# Interface swaps in an antibody Fv designed against a TipAS domain protein

The target is the TipAS antibiotic-recognition domain-containing protein from Staphylococcus pseudintermedius.

Target sequence: MLFLLLKTIEEQALPIAHPTAEQAFLAHQNWLKHMVPNYSTDYHQQLADLYIQDSRFSAYYKQYAGEQAPYILNKLIKHYT

Starting Fv, numbered sequentially along each chain: VH: QVQLQESGPGLVKPSETLSLTCTVSGFSISSGALHWVRQAPGKGLEWLGVIDSSRNTFYNTPFTSRLTISVDTSKNQFSLKLSSVTAADTAVYYCARTSRMPYYHWGQGTLVTVSS VL: EIVLTQSPDFQSVTPKEKVTITCRASQSVDDDLHWYQQKPDQSPKLLIKHTSTLVSGIPSRFSGSGSGTDFTLTINSLEAEDAATYYCQQFLVYPLTFGQGTKLEIK

Folding the sequences together gives this model.
């Protein structure tokens, strides 16, 4: 679901306030809440930076969700947290 | 090559419904977000609304009660209906598509005059 | 609703001179500010996206800068073909809004 939402944002040039972008944020947030014992918005923001700073993480999102996906994900996390 | 073309009556009587169609060629309208923008003579650009590929619609505040944007995927067209028009609705109407860049694709525009 | 105010409304300019147009937003739009050019009887044309990214095919004499609420479009060496009306647009939040426009004419 998250990968398709990120593709949609890129393919339609949707603004960050679009419901699809909020849905992508909530999907990613919900996934994190299940994967870590103590979710915080600070942790989420740190992870967002990792997606654009570490080539392995950025390449993963690019492969499945499009060339701009890690940057879109970083931007929407920063906007909604 | 993507092309958008507006069509519809150039003259509409006050209190009636303005109805326009935008025909998209070169791509399916199932991709991208589809916008209507207008420009009154000698004035600036005014965003009216958008329909996205999931058919969610968003309208500019002054138009929420009068504006409907819809899609006909079988004809590769999307439409604008603006009810209860007045002379203030006289404008050039543009359809536009966002598809990786904001408003990279525009129609040529069509003038609609609201007059008795 | 985010109001965008451009300055100046109108400017008469000489070819090869530098032109600066400003856009001020009523609240922060981050970098989601775009610039369009519209020539008479034509559709608007995207010049710059996200404040400073030049769109492919647009001459390098066009540039954009700014952030938050204050943005600038610059034409470094004006060409006669640049006579047009220029609009800024915020693409952060619905309703999408445009500035009122800046008309450039050639002396």
């Amino acid at each position: 679901m998250l990968f398709l939402l990120l593709k949609t944002i890129e393919e339609q040039a949707l603004p960050i306030a679009h419901p699809t972008a909020e849905q992508a944020f909530l999907a990613h947030q919900n996934w994190l809440k299940h994967m870590v014992p103590n979710y915080s918005t600070d942790y989420h923001q740190q992870l967002a930076d990792l997606y654009i700073q570490d080539s392995r993480f950025s390449a993963y999102y690019k492969q499945y969700a499009g060339e701009q996906a890690p940057y879109i994900l970083n931007k929407l996390i920063k906007h909604y947290t | 090559q993507v092309q958008l073309q507006e069509s519809g009556p150039g003259l509409v009587k006050p209190s009636e419904t303005l109805s326009l169609t935008c025909t998209v060629s070169g791509f399916s309208i199932s991709s991208g977000a589809l916008h209507w923008v207008r420009q009154a003579p000698g004035k600036g650009l005014e965003w009216l609304g958008v329909i996205d590929s999931s058919r969610n619609t968003f309208y500019n505040t002054p138009f929420t009660s009068r504006l409907t944007i819809s899609v006909d995927t079988s004809k590769n067209q999307f439409s604008l209906k603006l009810s209860s028009v007045t002379a203030a609705d006289t404008a050039v109407y543009y359809c536009a598509r966002t598809s990786r860049m904001p408003y990279y694709h525009w129609g040529q525009g069509t003038l609609v005059t609201v007059s008795s | 609703e985010i109001v965008l105010t451009q300055s100046p409304d109108f400017q008469s300019v000489t070819p090869k001179e530098k032109v600066t147009i400003t856009c001020r937003a009523s609240q922060s739009v981050d970098d989601d500010l775009h610039w369009y050019q519209q020539k008479p009887d034509q559709s608007p044309k995207l010049l710059i996206k996200h404040t400073s990214t030049l769109v492919s095919g647009i001459p390098s004499r066009f540039s954009g800068s700014g952030s938050g609420t204050d943005f600038t479009l610059t034409i470094n060496s004006l060409e006669a073909e640049d006579a047009a009306t220029y609009y800024c647009q915020q693409f952060l939040v619905y309703p999408l809004t445009f500035g009122q426009g800046t008309k450039l004419e050639i002396k």

Every structure and outcome described here is a computed view of the interface, and none comes from an experiment.

## The VH loops, CDR-L1 and CDR-L2

Variant 1 combines VH D52→N in CDR-H2 with VH S99→Y in CDR-H3, and predicted binding is improved over the starting design. VH D52 hydrogen-bonds to target H18, whereas the neutral asparagine bonds to target Q12 and rests against it. VH S99 only grazes target E10 to A13, and the tyrosine is similarly loose beside E10 and E11.

Neighbouring contacts also shift. VH G32 gains a main-chain hydrogen bond with target E11, VH S54 bonds to target Q12, and VL D30 settles against target H79. Meanwhile, VH S53 and VH T98 lose backbone-mediated bonds with target Q12, and VH F58 leaves target P19. Neither swap can be credited separately, and both enter the parent sequence, the running best on which each new variant is built and judged.

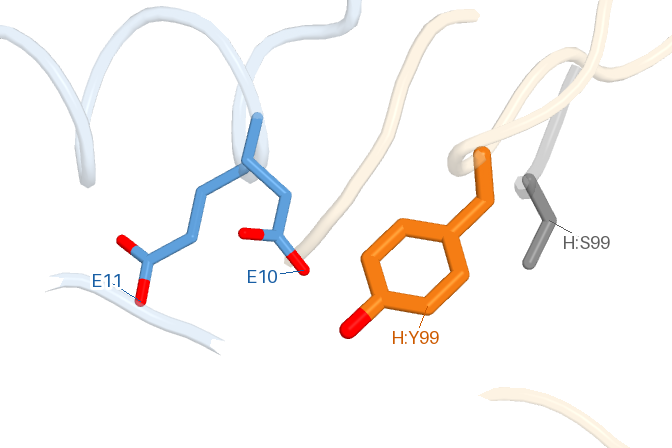
VH S99→Y, with the old binder laid onto the new pose, shows the old side chain in gray, the new one in orange and target E10 and E11 in blue. The close-ups each come from a single predicted structure, whose polar contacts are dashed; the text follows the consensus of the predictions, so the two can differ.

Variant 2, VH A33→P in CDR-H1, is predicted to be highly damaging. The alanine makes only glancing contact with target Q12 and A13, and the proline variant cannot be placed reliably on the target. Proline restricts the backbone and may disturb the bond between the adjacent VH G32 and target E11. The swap is dropped.

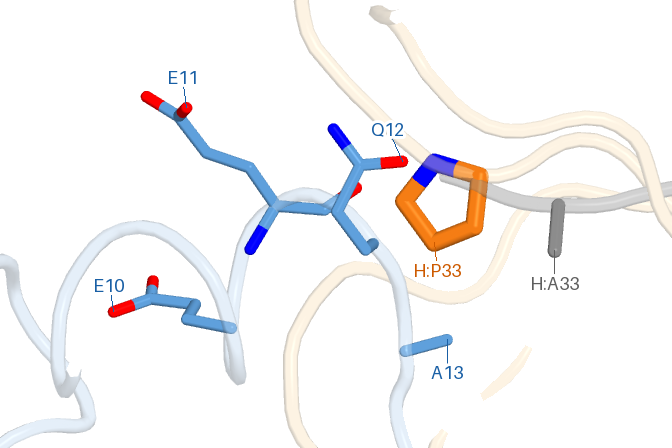
VH A33→P is shown with target E10, E11, Q12 and A13.

With VL D30→L in CDR-L1 and VL H50→E in CDR-L2, variant 3 is predicted to bind much worse. The leucine still lies against target H79 but lacks the aspartate's hydrogen bond to it. The glutamate forms a salt bridge with target K75, which the histidine scarcely reaches, and VL D32 gains one as well. Added ion pairs thus do not guarantee a better prediction, and neither swap is kept.

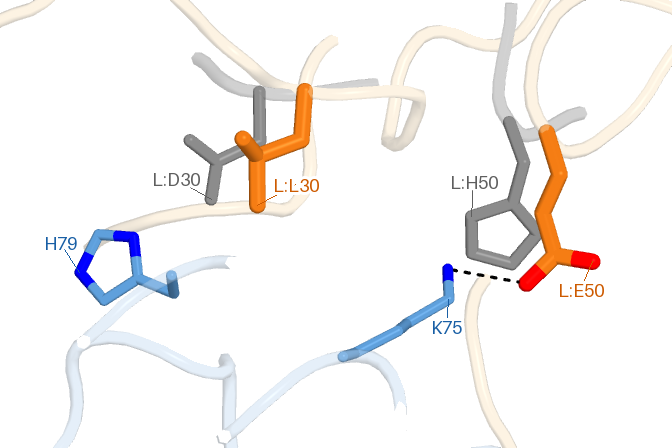
VL D30→L and VL H50→E appear with target K75 and H79.

Variant 4 carries VH N52→Q and is predicted to bind better. The asparagine's hydrogen bond to target Q12 disappears, but glutamine stays against Q12 and also reaches target L14. Its additional methylene probably lets the same amide chemistry fit more of the surface where the target helix gives way to a loop. VH Q52 joins the parent sequence.

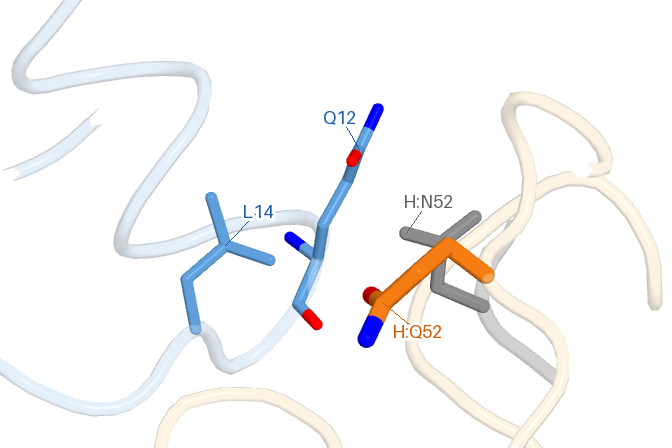
VH N52→Q is drawn beside target Q12 and L14.

## CDR-L3 and CDR-L1

In variant 5, VL L92→D in CDR-L3, predicted binding is sharply reduced. The leucine nestles against target I16 and H79 while its backbone pairs with that of target I16 and A17. No dependable binding pose emerges for the aspartate variant. A short, charged side chain is plausibly a poor partner for the nonpolar isoleucine and costly to strip of water. The leucine stays.

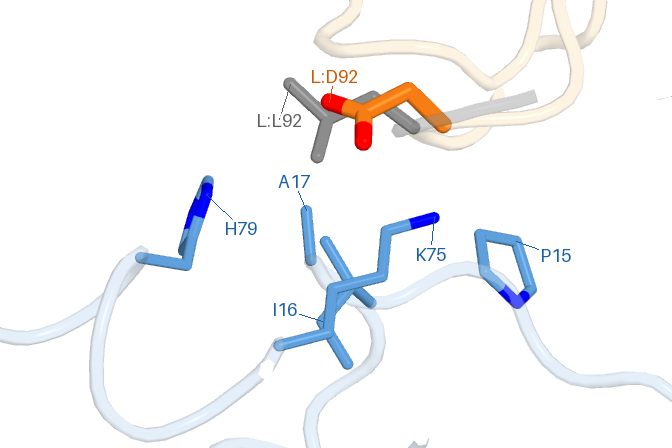
VL L92→D is shown among target P15, I16, A17, K75 and H79.

Variant 6 makes the VL D30→L swap alone, and it is predicted to be damaging. Contact with target H79 again persists without the hydrogen bond, and VL F91 loses its contact with target P15. This suggests that a nonpolar side chain cannot replace the polar interaction. The larger loss in variant 3 hints at a further cost from VL H50→E, although the parent sequences differ. VL D30 is retained.

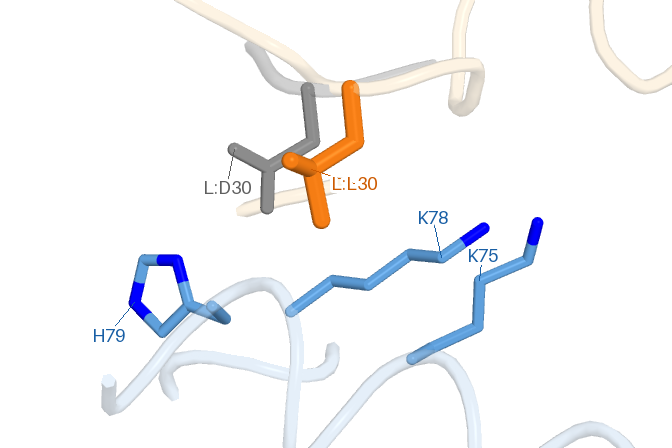
VL D30→L appears with target K75, K78 and H79.

VL F91→Y in CDR-L3, variant 7, is predicted to be advantageous. Both aromatic rings lie against target P15, but tyrosine also hydrogen-bonds to the backbone of target A13. The likely benefit is that the added hydroxyl satisfies an exposed main-chain group in the target loop while the ring keeps its fit with the proline. VL Y91 is carried forward.

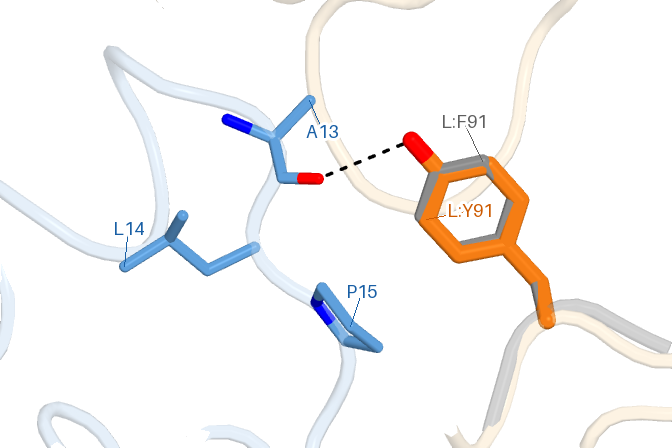
VL F91→Y is drawn with target A13, L14 and P15.

## CDR-H3 and CDR-L3

Variant 8 introduces VH M101→D in CDR-H3, and predicted binding is essentially unchanged. Neither residue makes lasting contact with the target, which probably explains why so different a side chain is accepted. VH Y99, which in the parent sequence now leans on target E11, loses that contact without evident cost. The swap is not adopted.

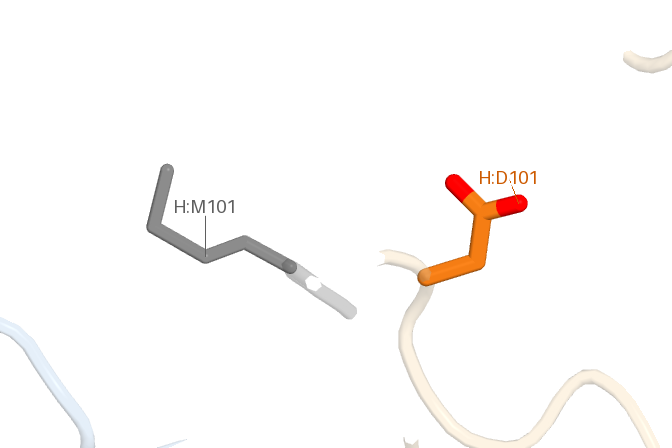
VH M101→D is shown with the old binder laid onto the new pose and no target residue near enough to draw.

Variant 9 pairs VH Y99→E with VL L92→F and is predicted to bind far worse. The glutamate gives up the tyrosine's contact with target E11 and only skims target E10, E11 and A13. The phenylalanine preserves the leucine's backbone bonds and its contacts with target I16, A17 and H79. Contact with target Q68 passes from VH R100 to VH M101. Repulsion between the new carboxylate and the target glutamates is a reasonable explanation, but a cost from the bulkier ring cannot be excluded. Both swaps are discarded.

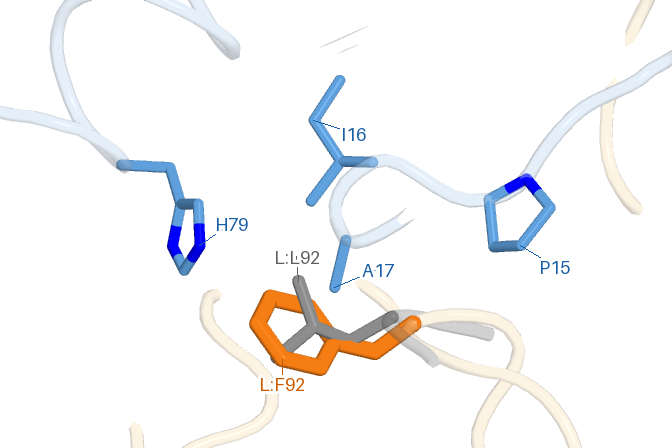
VL L92→F appears beside target P15, I16, A17 and H79.

The swap in variant 10, VL V93→S in CDR-L3, is predicted to be tolerated. Valine sits against target A17, whereas the smaller serine only brushes target P15 and A17. That small hydrophobic contact therefore seems to contribute little. With no clear gain, the parent sequence keeps valine.

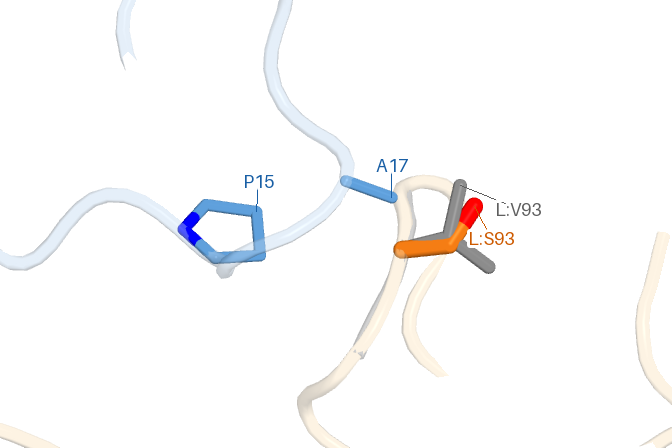
VL V93→S is shown next to target P15 and A17.

For variant 11, VH T98→D in CDR-H3 together with VL Y91→I, predicted binding is greatly reduced. Threonine and aspartate alike make only marginal contact with target A13. Isoleucine loses the tyrosine's bond to the A13 backbone and most of its contact with target P15, and VL Y94 comes away from target H18. The visible losses are in CDR-L3, though the new charge in VH may also matter. Neither swap is retained.

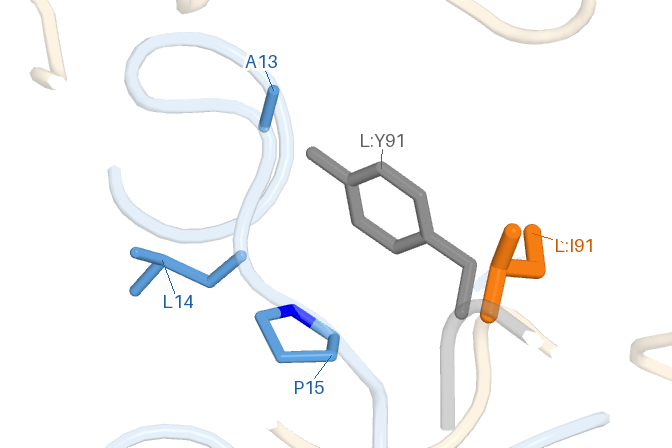
VL Y91→I is drawn with target A13, L14 and P15.

## The VL surface facing target K75

Variant 12, VL D31→A in CDR-L1, is predicted to bind worse. The aspartate forms a salt bridge with K75 on a target helix, while alanine has no persistent target contact. VL H50 picks up a hydrogen bond to the lysine, but this apparently does not make up for the lost charge pairing. VL D31 remains in place.

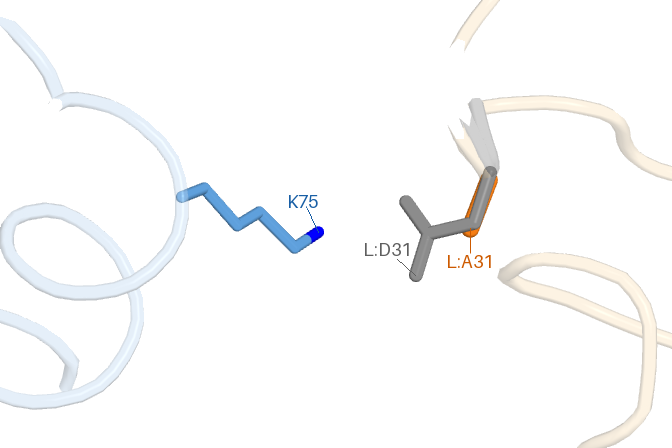
VL D31→A is shown with target K75.

With VL H50→D in variant 13, predicted binding stays about the same. The histidine rests against target K75 in the current parent sequence, and aspartate replaces this contact with a salt bridge. Because the lysine already has a partner in VL D31, another carboxylate may offer little net benefit. The parent sequence keeps histidine.

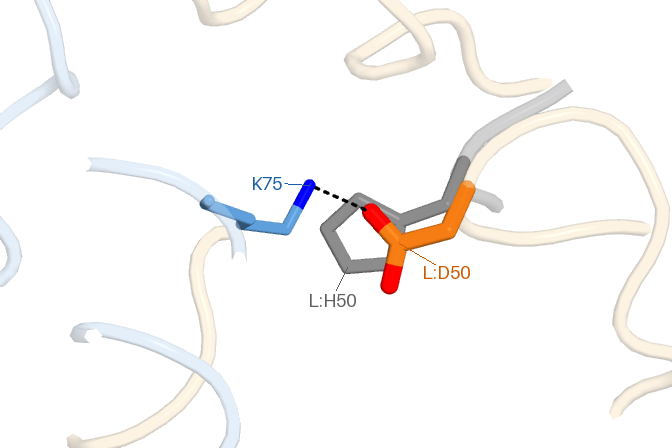
VL H50→D appears alongside target K75.

## The target loop and the neighbouring helices

Variant 14 carries VL Y91→L, a swap predicted to be severely damaging. Leucine cannot make the tyrosine's hydrogen bond to target A13 and hardly meets target P15, and VL Y94 again loses target H18. These are the losses seen in variant 11, now without any VH change. A branched aliphatic group appears unable to stand in for the flat ring, which may also help position the rest of CDR-L3. Tyrosine is kept.

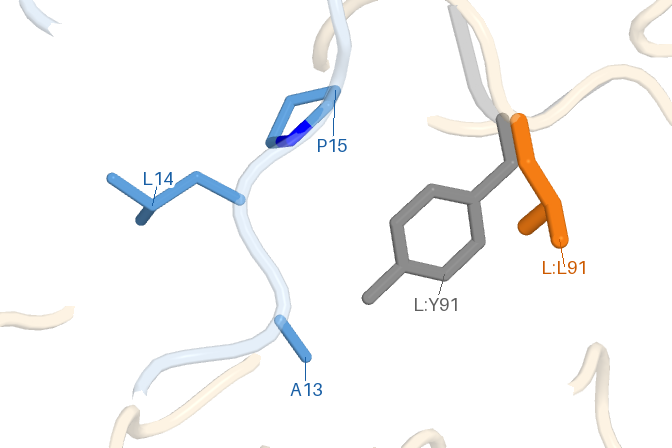
VL Y91→L is shown beside target A13, L14 and P15.

When VL D30→T and VL Y94→W are combined in variant 15, predicted binding is strongly reduced. Threonine loses the aspartate's hydrogen bond to target H79 and is left almost out of contact. In CDR-L3, the tyrosine touches both target P15 and H18, whereas tryptophan keeps only P15. The larger ring may fit this part of the loop poorly, but the two effects are not separated here. Both swaps are set aside.

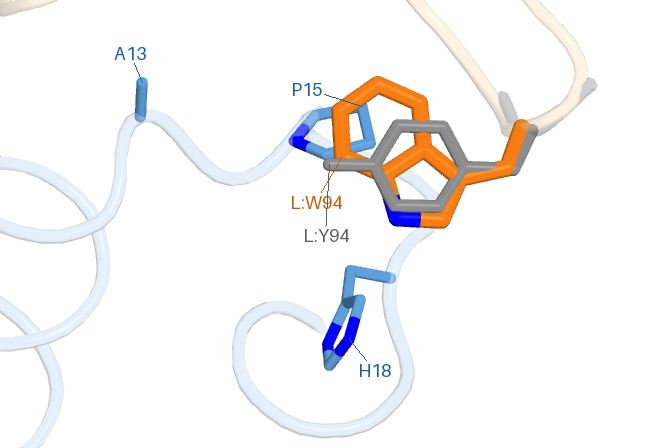
VL Y94→W is drawn with target A13, P15 and H18.

Variant 16, VL D32→F in CDR-L1, is predicted to bind much worse. The aspartate lies at the fringe of target I16, while phenylalanine presses against both I16 and target K75. Across the interface, VH Y99 loses target E11. The added local contacts do not explain the outcome, although the ring may shift the binder, or the loss of negative charge near the lysine may be costly. The aspartate stays.

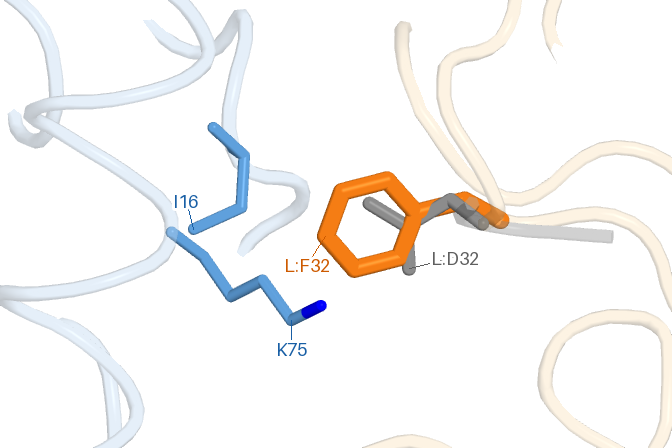
VL D32→F appears with target I16 and K75.

Variant 17 has VL D30→T on its own, and predicted binding is reduced. Like leucine at this position, threonine touches target H79 without making the aspartate's hydrogen bond. Polarity alone seems insufficient, and the reach or charge of the carboxylate probably matters. The loss is smaller than in variant 15, suggesting that VL Y94→W adds a penalty there. The parent sequence is unaltered.

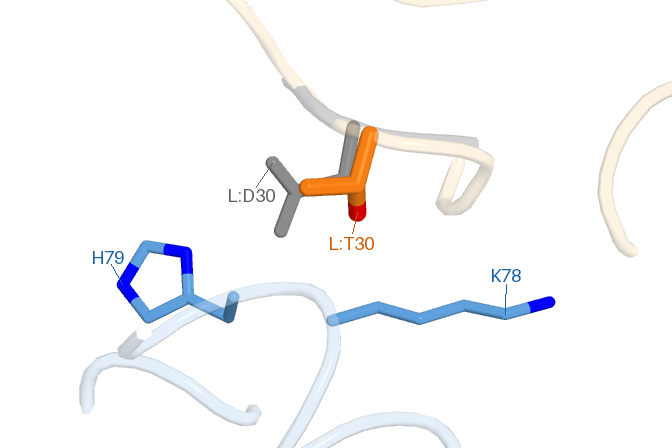
VL D30→T is shown near target K78 and H79.

VH Y99→L and VL L92→Y, together in variant 18, are predicted to be highly damaging. The VH leucine loses the tyrosine's contact with target E11 and only grazes target E10 and A13, while VH R100 no longer lies against E10. The VL tyrosine keeps the backbone pairing and the contacts with target A17 and H79, adding a hydrogen bond to H79, but it loses side-chain contact with target I16. Either swap could be responsible, and neither is kept.

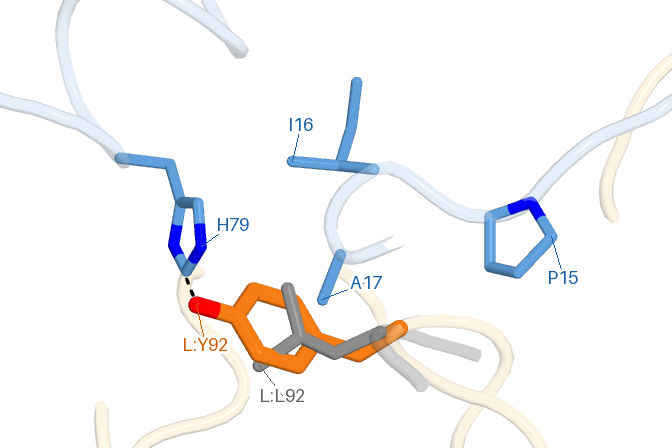
VL L92→Y is drawn among target P15, I16, A17 and H79.

## The whole interface

The best design overall is variant 7, which differs from the start by VH D52→Q, VH S99→Y and VL F91→Y. It is predicted to bind far better than the starting Fv, and its interface is modelled with confidence.

Final sequence: VH: QVQLQESGPGLVKPSETLSLTCTVSGFSISSGALHWVRQAPGKGLEWLGVIQSSRNTFYNTPFTSRLTISVDTSKNQFSLKLSSVTAADTAVYYCARTYRMPYYHWGQGTLVTVSS VL: EIVLTQSPDFQSVTPKEKVTITCRASQSVDDDLHWYQQKPDQSPKLLIKHTSTLVSGIPSRFSGSGSGTDFTLTINSLEAEDAATYYCQQYLVYPLTFGQGTKLEIK

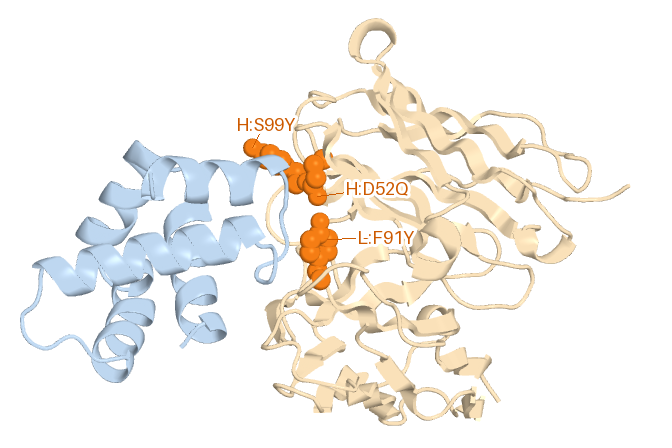
The whole final complex shows the target in pale blue and the binder in pale orange, with side chains that differ from the start as orange spheres.

The predictions favor a binder that follows the target from E10 to H18 and also engages target K75 and H79. CDR-L3 carries much of this interface. VL 91 is best served by tyrosine, with its ring on target P15 and a hydrogen bond to the target A13 backbone. Leucine suits VL 92, where it covers target I16 and pairs with the loop's main chain. Tyrosine at VL 94 spans target P15 and H18. In CDR-L1, aspartates are favored at VL 30 for target H79 and at VL 31 for target K75.

On the VH side, the predictions prefer glutamine to asparagine at position 52, against target Q12 and L14. The VH G32 backbone, VH Y99 and the positively charged VH R100 meet the acidic target pair E10 and E11, although VH 99 is only ever changed alongside another position. VH 101 and VL 50 each accept aspartate, and VL 93 accepts serine, without predicted gain.

The predictions argue against proline at VH 33, aliphatic replacements at VL 91, aspartate at VL 92, phenylalanine at VL 32, and removal of the carboxylate at VL 30 or VL 31. Aromatic residues at VL 92 and tryptophan at VL 94 are suspect, on the evidence of paired swaps only. Overall, they favor small extensions that fit the target loop, such as an added methylene or hydroxyl, over extra bulk or further salt bridges around target K75.